Mutations of a nanobody against a DUF2285 domain-containing protein

The target is a DUF2285 domain-containing protein from Pseudomonadota.

Target sequence: MLRPRLDAPIADEPPNSDQLTDYDEVHVIHYVILLDAERDRVAWEDVAREALLIDPDREPARARRAYETHLARARWMANSGWQQMLRAGGVNDLRRHAPD

Starting nanobody, numbered sequentially along the chain: QVQLQESGGGLVAAGGSLRLSCAASGNNFRLIIMGWYRQAPGKERELVASILGGDMPFYADSVKGRFTISRDNAKNTVYLAMASLKPEDTAVYYCAADSDIDLVLQFGRPGSIDYWGQGTQVTVSS

In silico complex, binder last:
Amino acid sequence: MLRPRLDAPIADEPPNSDQLTDYDEVHVIHYVILLDAERDRVAWEDVAREALLIDPDREPARARRAYETHLARARWMANSGWQQMLRAGGVNDLRRHAPD
Amino acid sequence: QVQLQESGGGLVAAGGSLRLSCAASGNNFRLIIMGWYRQAPGKERELVASILGGDMPFYADSVKGRFTISRDNAKNTVYLAMASLKPEDTAVYYCAADSDIDLVLQFGRPGSIDYWGQGTQVTVSS
């Protein structure tokens, strides 16, 4: 399991998969930020600028797309992916976790 | 320094319900993941449920569908609502938390956890 990094490169769209991807493992904290922002009714422009690092004033279509696709993936993480992540790490492969 | 205080344990008949609470206190803390472990006599401490942020819960198979974890940021409190309790749920329940982004995925490993409560006893009678 790959370690989350807030400085990891952010794609315009996350992978579209029924399964957990390396991108998801690295960006799980970004997904937390997106879900918390939605709950708190933070404007999507601020989320794109601050969490996804795409300036909505310069690139509004790109910023909106990245926001929508990452938020959709974050919801999938909350419903399925996070559970897969912890089960895989707990049973199958310590190589996927940072060793202590 | 963060301190975790559990409450809500006790004795309950099988089929009953309990709600555990864990209040976090301290200066300038950010707890990204919180959760509950339990330890029955003679057994190892095991993860019961965790919540990443406010919206990403995890449940052990033995409790899924019966237990619900939730978090109230206004009170700095995590809850475990336990329903349909069984005698095998009898254990000391420990609140656990971590603030380190780098270690959040290791929350299933008790040796990697930064903060623990003192525990609250749950006893389910037949």

All structures and binding effects described here are computed, not measured.

1. L52I/Y59D changes two CDR2 residues of the starting binder, the initial reference. L52 packs against target V32 and W82, and Y59 makes a backbone hydrogen bond with target Q83. In this binder, the pair is predicted to reduce binding sharply. No reliable complex emerges, so neither mutation can be singled out.

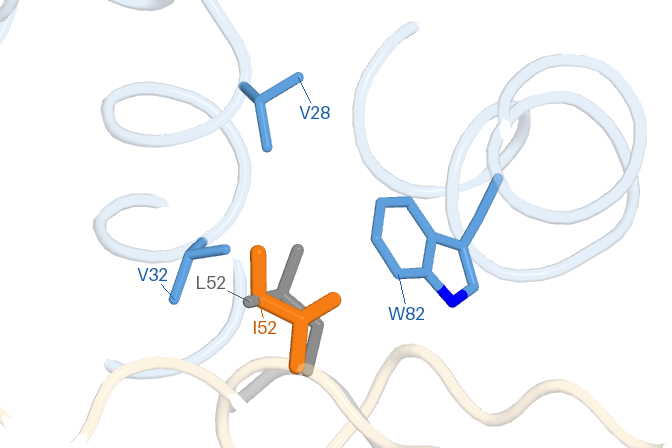
L52I beside target V28, V32 and W82, with the old side chain gray, the new one orange and target residues blue. Each close-up shows one of several predicted models, with close polar atoms joined by dashes; the text counts only contacts that most of the models share.

2. P57A/D102E alters a CDR2 proline that grazes target A78, W82 and Q83, and a CDR3 aspartate salt-bridged to target R3. Predicted binding is essentially unaffected, and the reference stands. The binder shifts, A57 only brushes W82 and Q83, and E102 finds no stable partner despite keeping the charge.

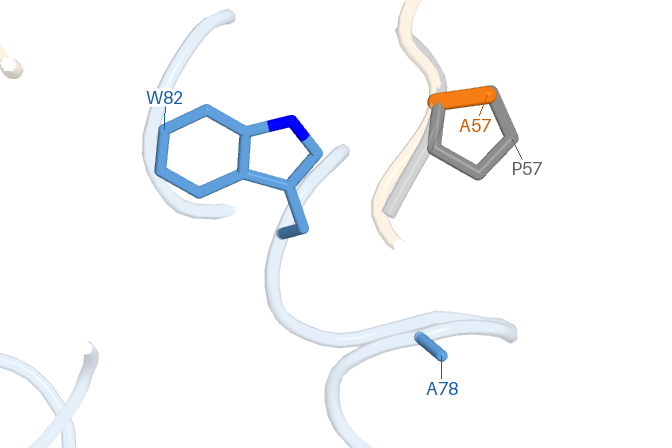
P57A with target A78 and W82.

3. P57L replaces the same lightly contacting proline on its own. Binding is expected to increase, and this design becomes the reference. L57 gains a backbone hydrogen bond with target Q83, although binder M56 loses target L35 and F58 loses Q83. Removing the proline ring may help the backbone adjust, but alanine made no such bond in design 2, so that is at most a partial explanation.

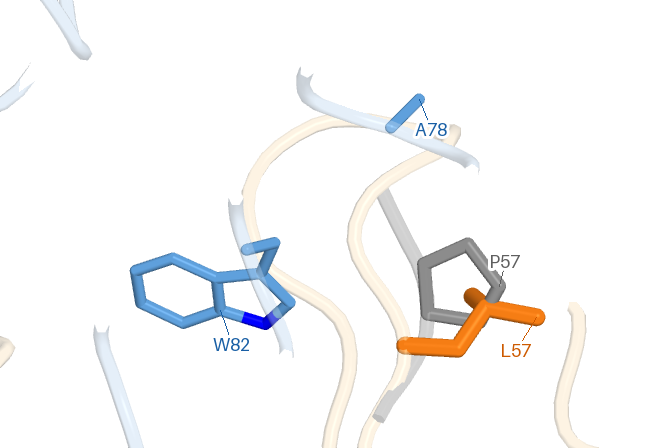
P57L with target A78 and W82.

4. F58Y/D102E adds a hydroxyl to a CDR2 ring lying against target L86 and V91, and lengthens the aspartate paired with target R3. In this binder, the pair boosts predicted binding, and both mutations are carried forward. Y58 contacts Q83 and L86, E102 adds packing to the R3 salt bridge, and binder I33 regains target W82. Tyrosine plausibly suits this partly polar surface, but neither mutation is tested alone.

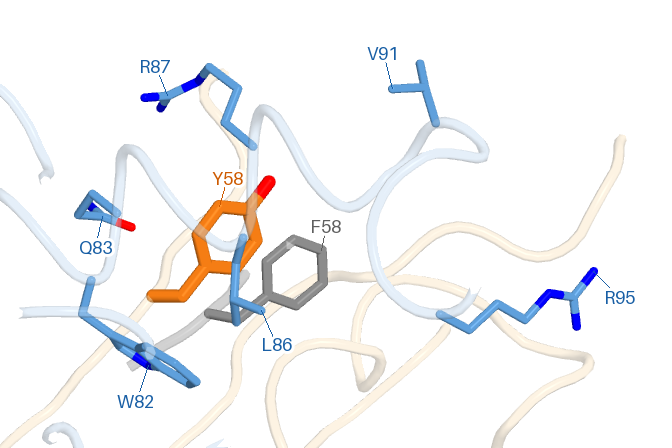
F58Y near target Q83, L86, R87 and V91.

5. L52I/S112L changes the leucine resting on target V32 and W82, together with a CDR3 serine that has no lasting target contact. Modelled binding suffers severely, and the pair is discarded. Again no dependable pose is found. L52I is common to designs 1 and 5, which casts suspicion on it without isolating it.

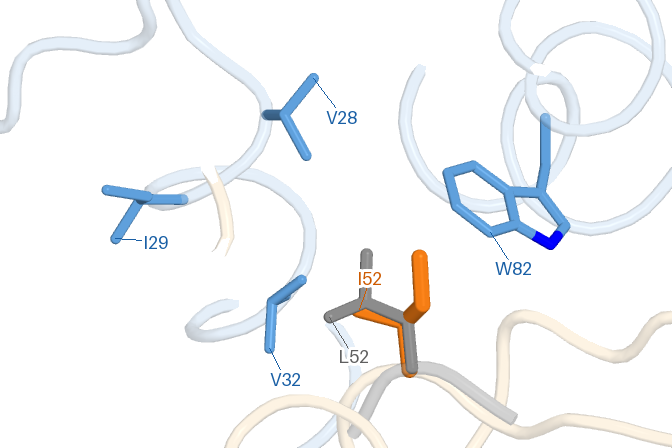
L52I with target V28, I29, V32 and W82.

6. L52V shortens that leucine, which spans target V32 and W82. With this variant, binding is expected to fall far below the reference. V52 touches only W82 and the binder shifts, separating its I33, D55 and M56 from target W82, L35 and V28, respectively. Valine is probably too short to span the hydrophobic patch and hold its neighbors in place.

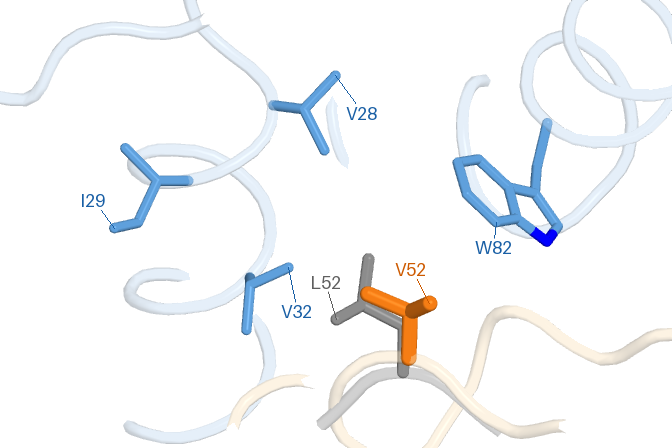
L52V with target V28, I29, V32 and W82.

7. I33F puts an aromatic ring in CDR1, where isoleucine leans on target W82. In this binder, the mutation is predicted to reduce binding and is not kept. F33 makes no persistent contact, and the pose moves. Binder I32 and W116 reach target V32 and P99, while Y58 leaves target Q83. A rigid ring may fit poorly beside the tryptophan.

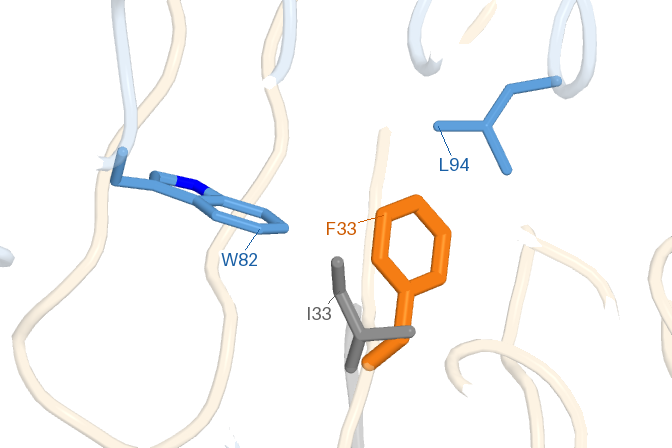
I33F with target W82 and L94.

8. I101L/E102Y changes adjacent CDR3 residues: I101 contacts target L6 and I29, and E102 pairs with target R3. Computed binding suffers, and the reference is retained. In a shifted pose, L101 meets P4, V28 and I29, while Y102 lies along L2, R3 and P4. Binder D100 takes over the salt bridge, but Y58 and L105 lose target Q83 and P4. The new packing apparently does not repay the displacement.

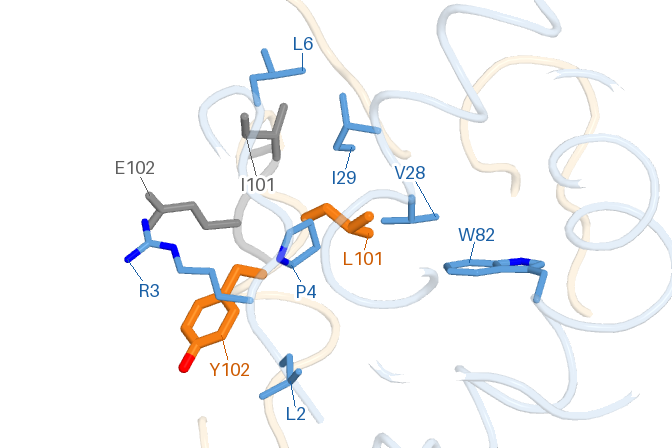
I101L/E102Y with target L2, R3, P4, L6, V28 and I29.

9. D98L/G108R replaces a CDR3 aspartate with no stable target contact and a glycine just within reach of target L86 and G90. Binding is expected to increase, making this the new reference. L98 still lacks a steady partner, whereas R108 packs against L86 and G89 and hydrogen-bonds to the backbone of L86 and R87. Binder V104 gains target W82, though I33 loses it. Arginine suits the free carbonyls at a helix end, but D98L may contribute indirectly.

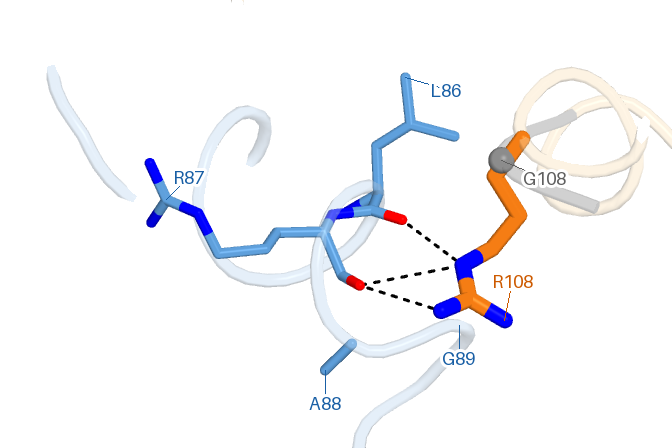
G108R with target L86, R87, A88 and G89.

10. S50K/L52H introduces polar side chains in CDR2, where S50 skims target L86 and L52 sits on target V32 and W82. In this binder, the pair greatly reduces predicted binding and is dropped. The nanobody docks differently, with K50 salt-bridged and H52 hydrogen-bonded to target D36 and D40; H52 also touches A37 and V42. These contacts apparently cannot replace the original hydrophobic fit.

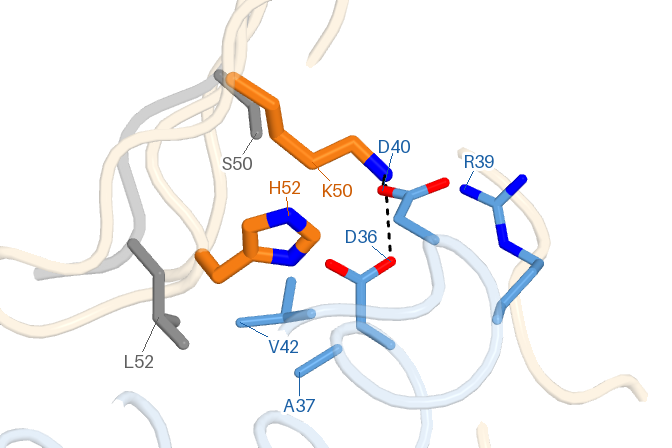
S50K/L52H with target D36, A37, D40 and V42, the old binder overlaid on the new pose.

11. L52P exchanges the leucine on target V32 and W82 for proline. Predicted binding suffers badly, leaving the reference unchanged. No credible complex is obtained. Proline has less reach and constrains the backbone, and either property could upset CDR2.

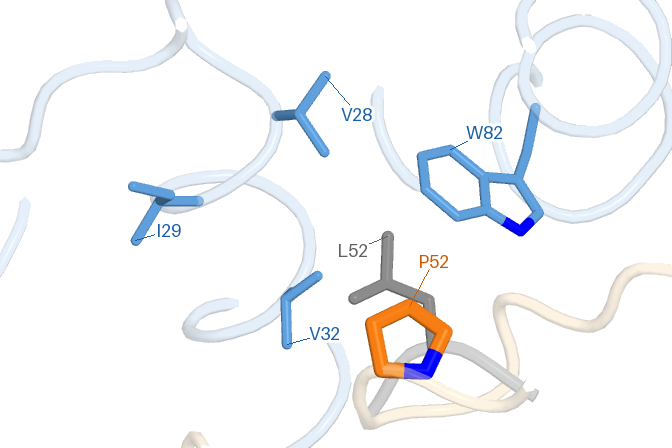
L52P with target V28, I29, V32 and W82.

12. Y58S/L105N replaces a tyrosine covering target Q83, L86 and R87 and a CDR3 leucine touching target E25, W82, M85 and L86. Binding is expected to decrease relative to the reference, which stays. S58 hydrogen-bonds to Q83, and N105 contacts M1 and M85 and bonds to the L2 backbone. Small polar side chains probably leave too much nonpolar surface uncovered, though their separate costs are unknown.

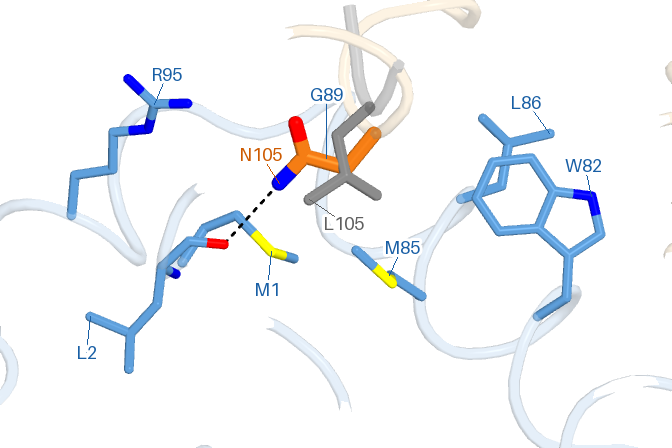
L105N with target M1, L2, W82, M85 and L86.

13. G53N/D55N alters a CDR2 glycine marginally touching target V32 and D36, and an aspartate that contacts target L35 and pairs with R39 while lying near the like-charged D36. In this binder, the pair is predicted to weaken binding greatly and is not adopted. Both asparagines hydrogen-bond to D36, but the R39 salt bridge disappears, as does packing of binder M56 on L35. The bridge may be worth more than the repulsion costs, or position 53 may need glycine's flexibility.

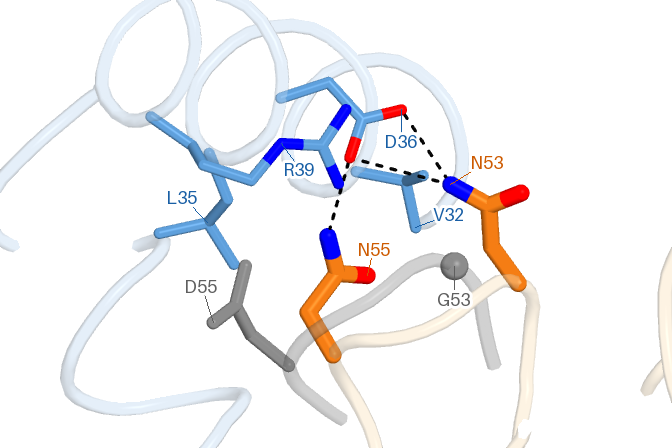
G53N/D55N with target V32, L35, D36 and R39.

14. G54D/R108P changes a CDR2 glycine whose backbone bonds to target D36 and R39, and the arginine bonded to the backbone of target L86 and R87. Modelled binding suffers heavily, so the reference holds. D54 pairs with R39 but sits near the negative D36. P108 touches only L86 and cannot donate hydrogen bonds, and binder L105 loses target W82 and L86. Either mutation could account for the decline.

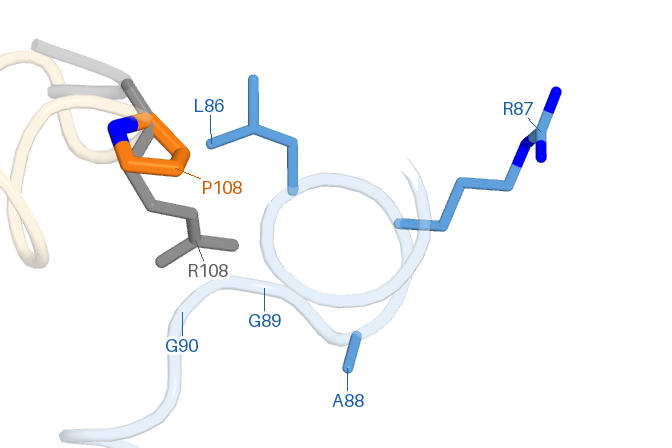
R108P with target L86, R87, A88, G89 and G90.

15. I33M/I113V changes the CDR1 isoleucine, now only grazing target W82, and a CDR3 isoleucine without steady target contact. Binding is expected to increase, and both mutations enter the reference. M33 packs against W82, while V113 still makes no lasting contact. Binder M56 recovers its backbone bond with W82, and L105 trades target L86 for M1 and P4. Flexible methionine may fit where phenylalanine did not, although I113V could also contribute.

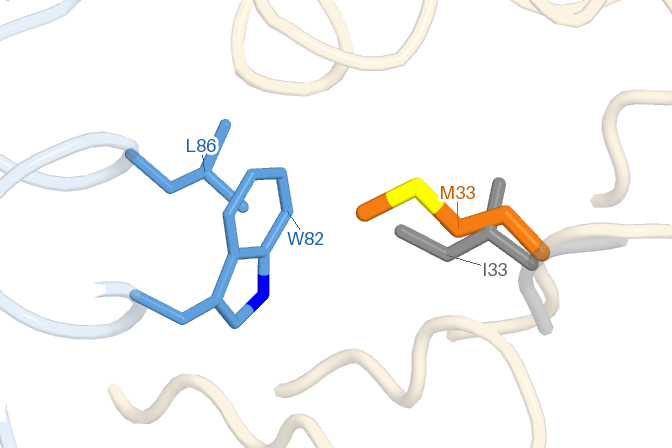
I33M with target W82 and L86.

16. L52V/I101L alters the leucine on target V32 and W82 and the isoleucine on target L6 and I29. In this binder, the pair cuts predicted binding steeply and is set aside. The pose shifts, V52 keeps only W82, and L101 keeps only I29. Binder M33 and M56 lose target W82 and V28. The resemblance to design 6 suggests that L52V alone could explain the drop.

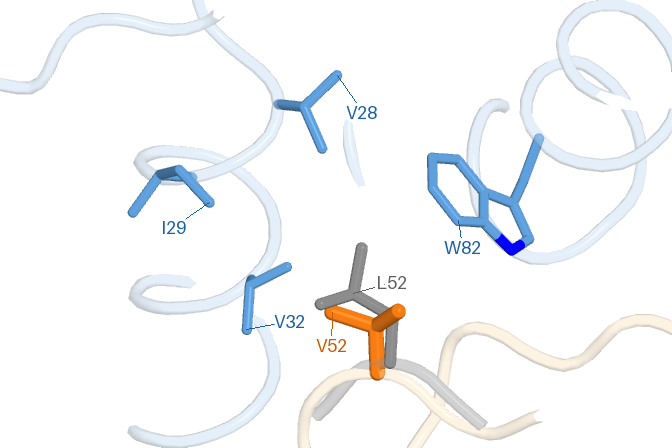
L52V with target V28, I29, V32 and W82.

17. L52F enlarges the side chain on target V32 and W82. Predicted binding suffers greatly, and leucine is retained. F52 keeps both contacts and adds V28 and I29, but binder M56 loses V28, and salt bridges from binder K75 to target D36 and from E102 to R3 disappear. The site seems to select for leucine's shape, so additional hydrophobic contact need not help.

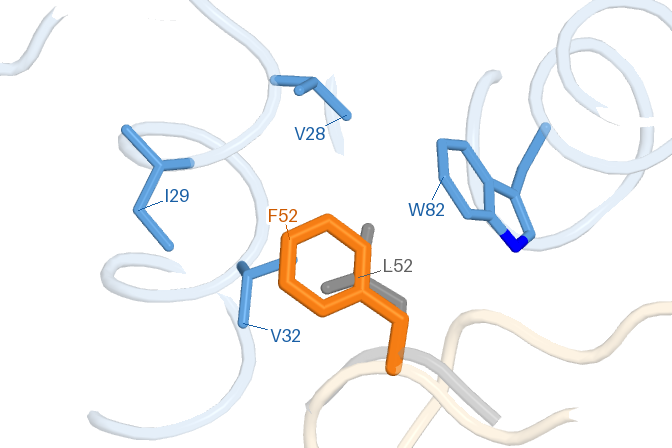
L52F with target V28, I29, V32 and W82.

18. S50V replaces the CDR2 serine that lightly touches target L86. Binding is expected to fall well below the reference, which is kept. V50 merely brushes W82 and L86, while binder Y59, K75 and V104 lose target Q83, D36 and I29, respectively. Valine's own contacts do not explain so large an effect; it may disturb the binder's local structure.

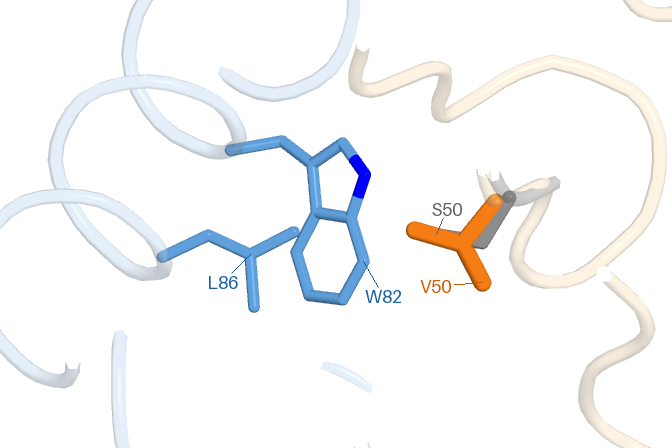
S50V with target W82 and L86.

The best overall is design 15, carrying I33M/P57L/F58Y/D98L/D102E/G108R/I113V. It has a confidently modelled interface and is predicted to bind far better than the starting nanobody.

Final sequence: QVQLQESGGGLVAAGGSLRLSCAASGNNFRLIMMGWYRQAPGKERELVASILGGDMLYYADSVKGRFTISRDNAKNTVYLAMASLKPEDTAVYYCAALSDIELVLQFRRPGSVDYWGQGTQVTVSS

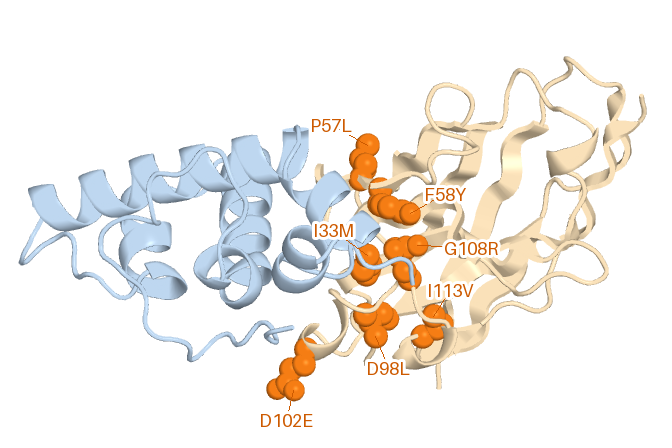
The final complex, with the target pale blue, the binder pale orange and side chains that differ from the start as orange spheres.

The predictions favor close hydrophobic packing around target W82 and the neighboring V28, I29 and V32. Binder L52 and M56 form the core, supported by M33, I101, V104 and L105. Position 52 appears to need leucine, since every design replacing it has much weaker predicted binding or no reliable pose.

Around this core, the predictions favor leucine at binder position 57, tyrosine at 58 over target Q83, L86 and R87, and arginine at 108 against the target's helix end. Binder D55, E102, D61 and K75 complement the charges of target R39, R3, R87 and D36, respectively, although their individual value is not isolated.

The predictions disfavor phenylalanine at binder position 33 and replacing S50 or, judging from paired mutations, G53 and G54. They also argue against trading the packing of Y58 and L105 for small polar groups, or gaining local contacts at the expense of the surrounding interface.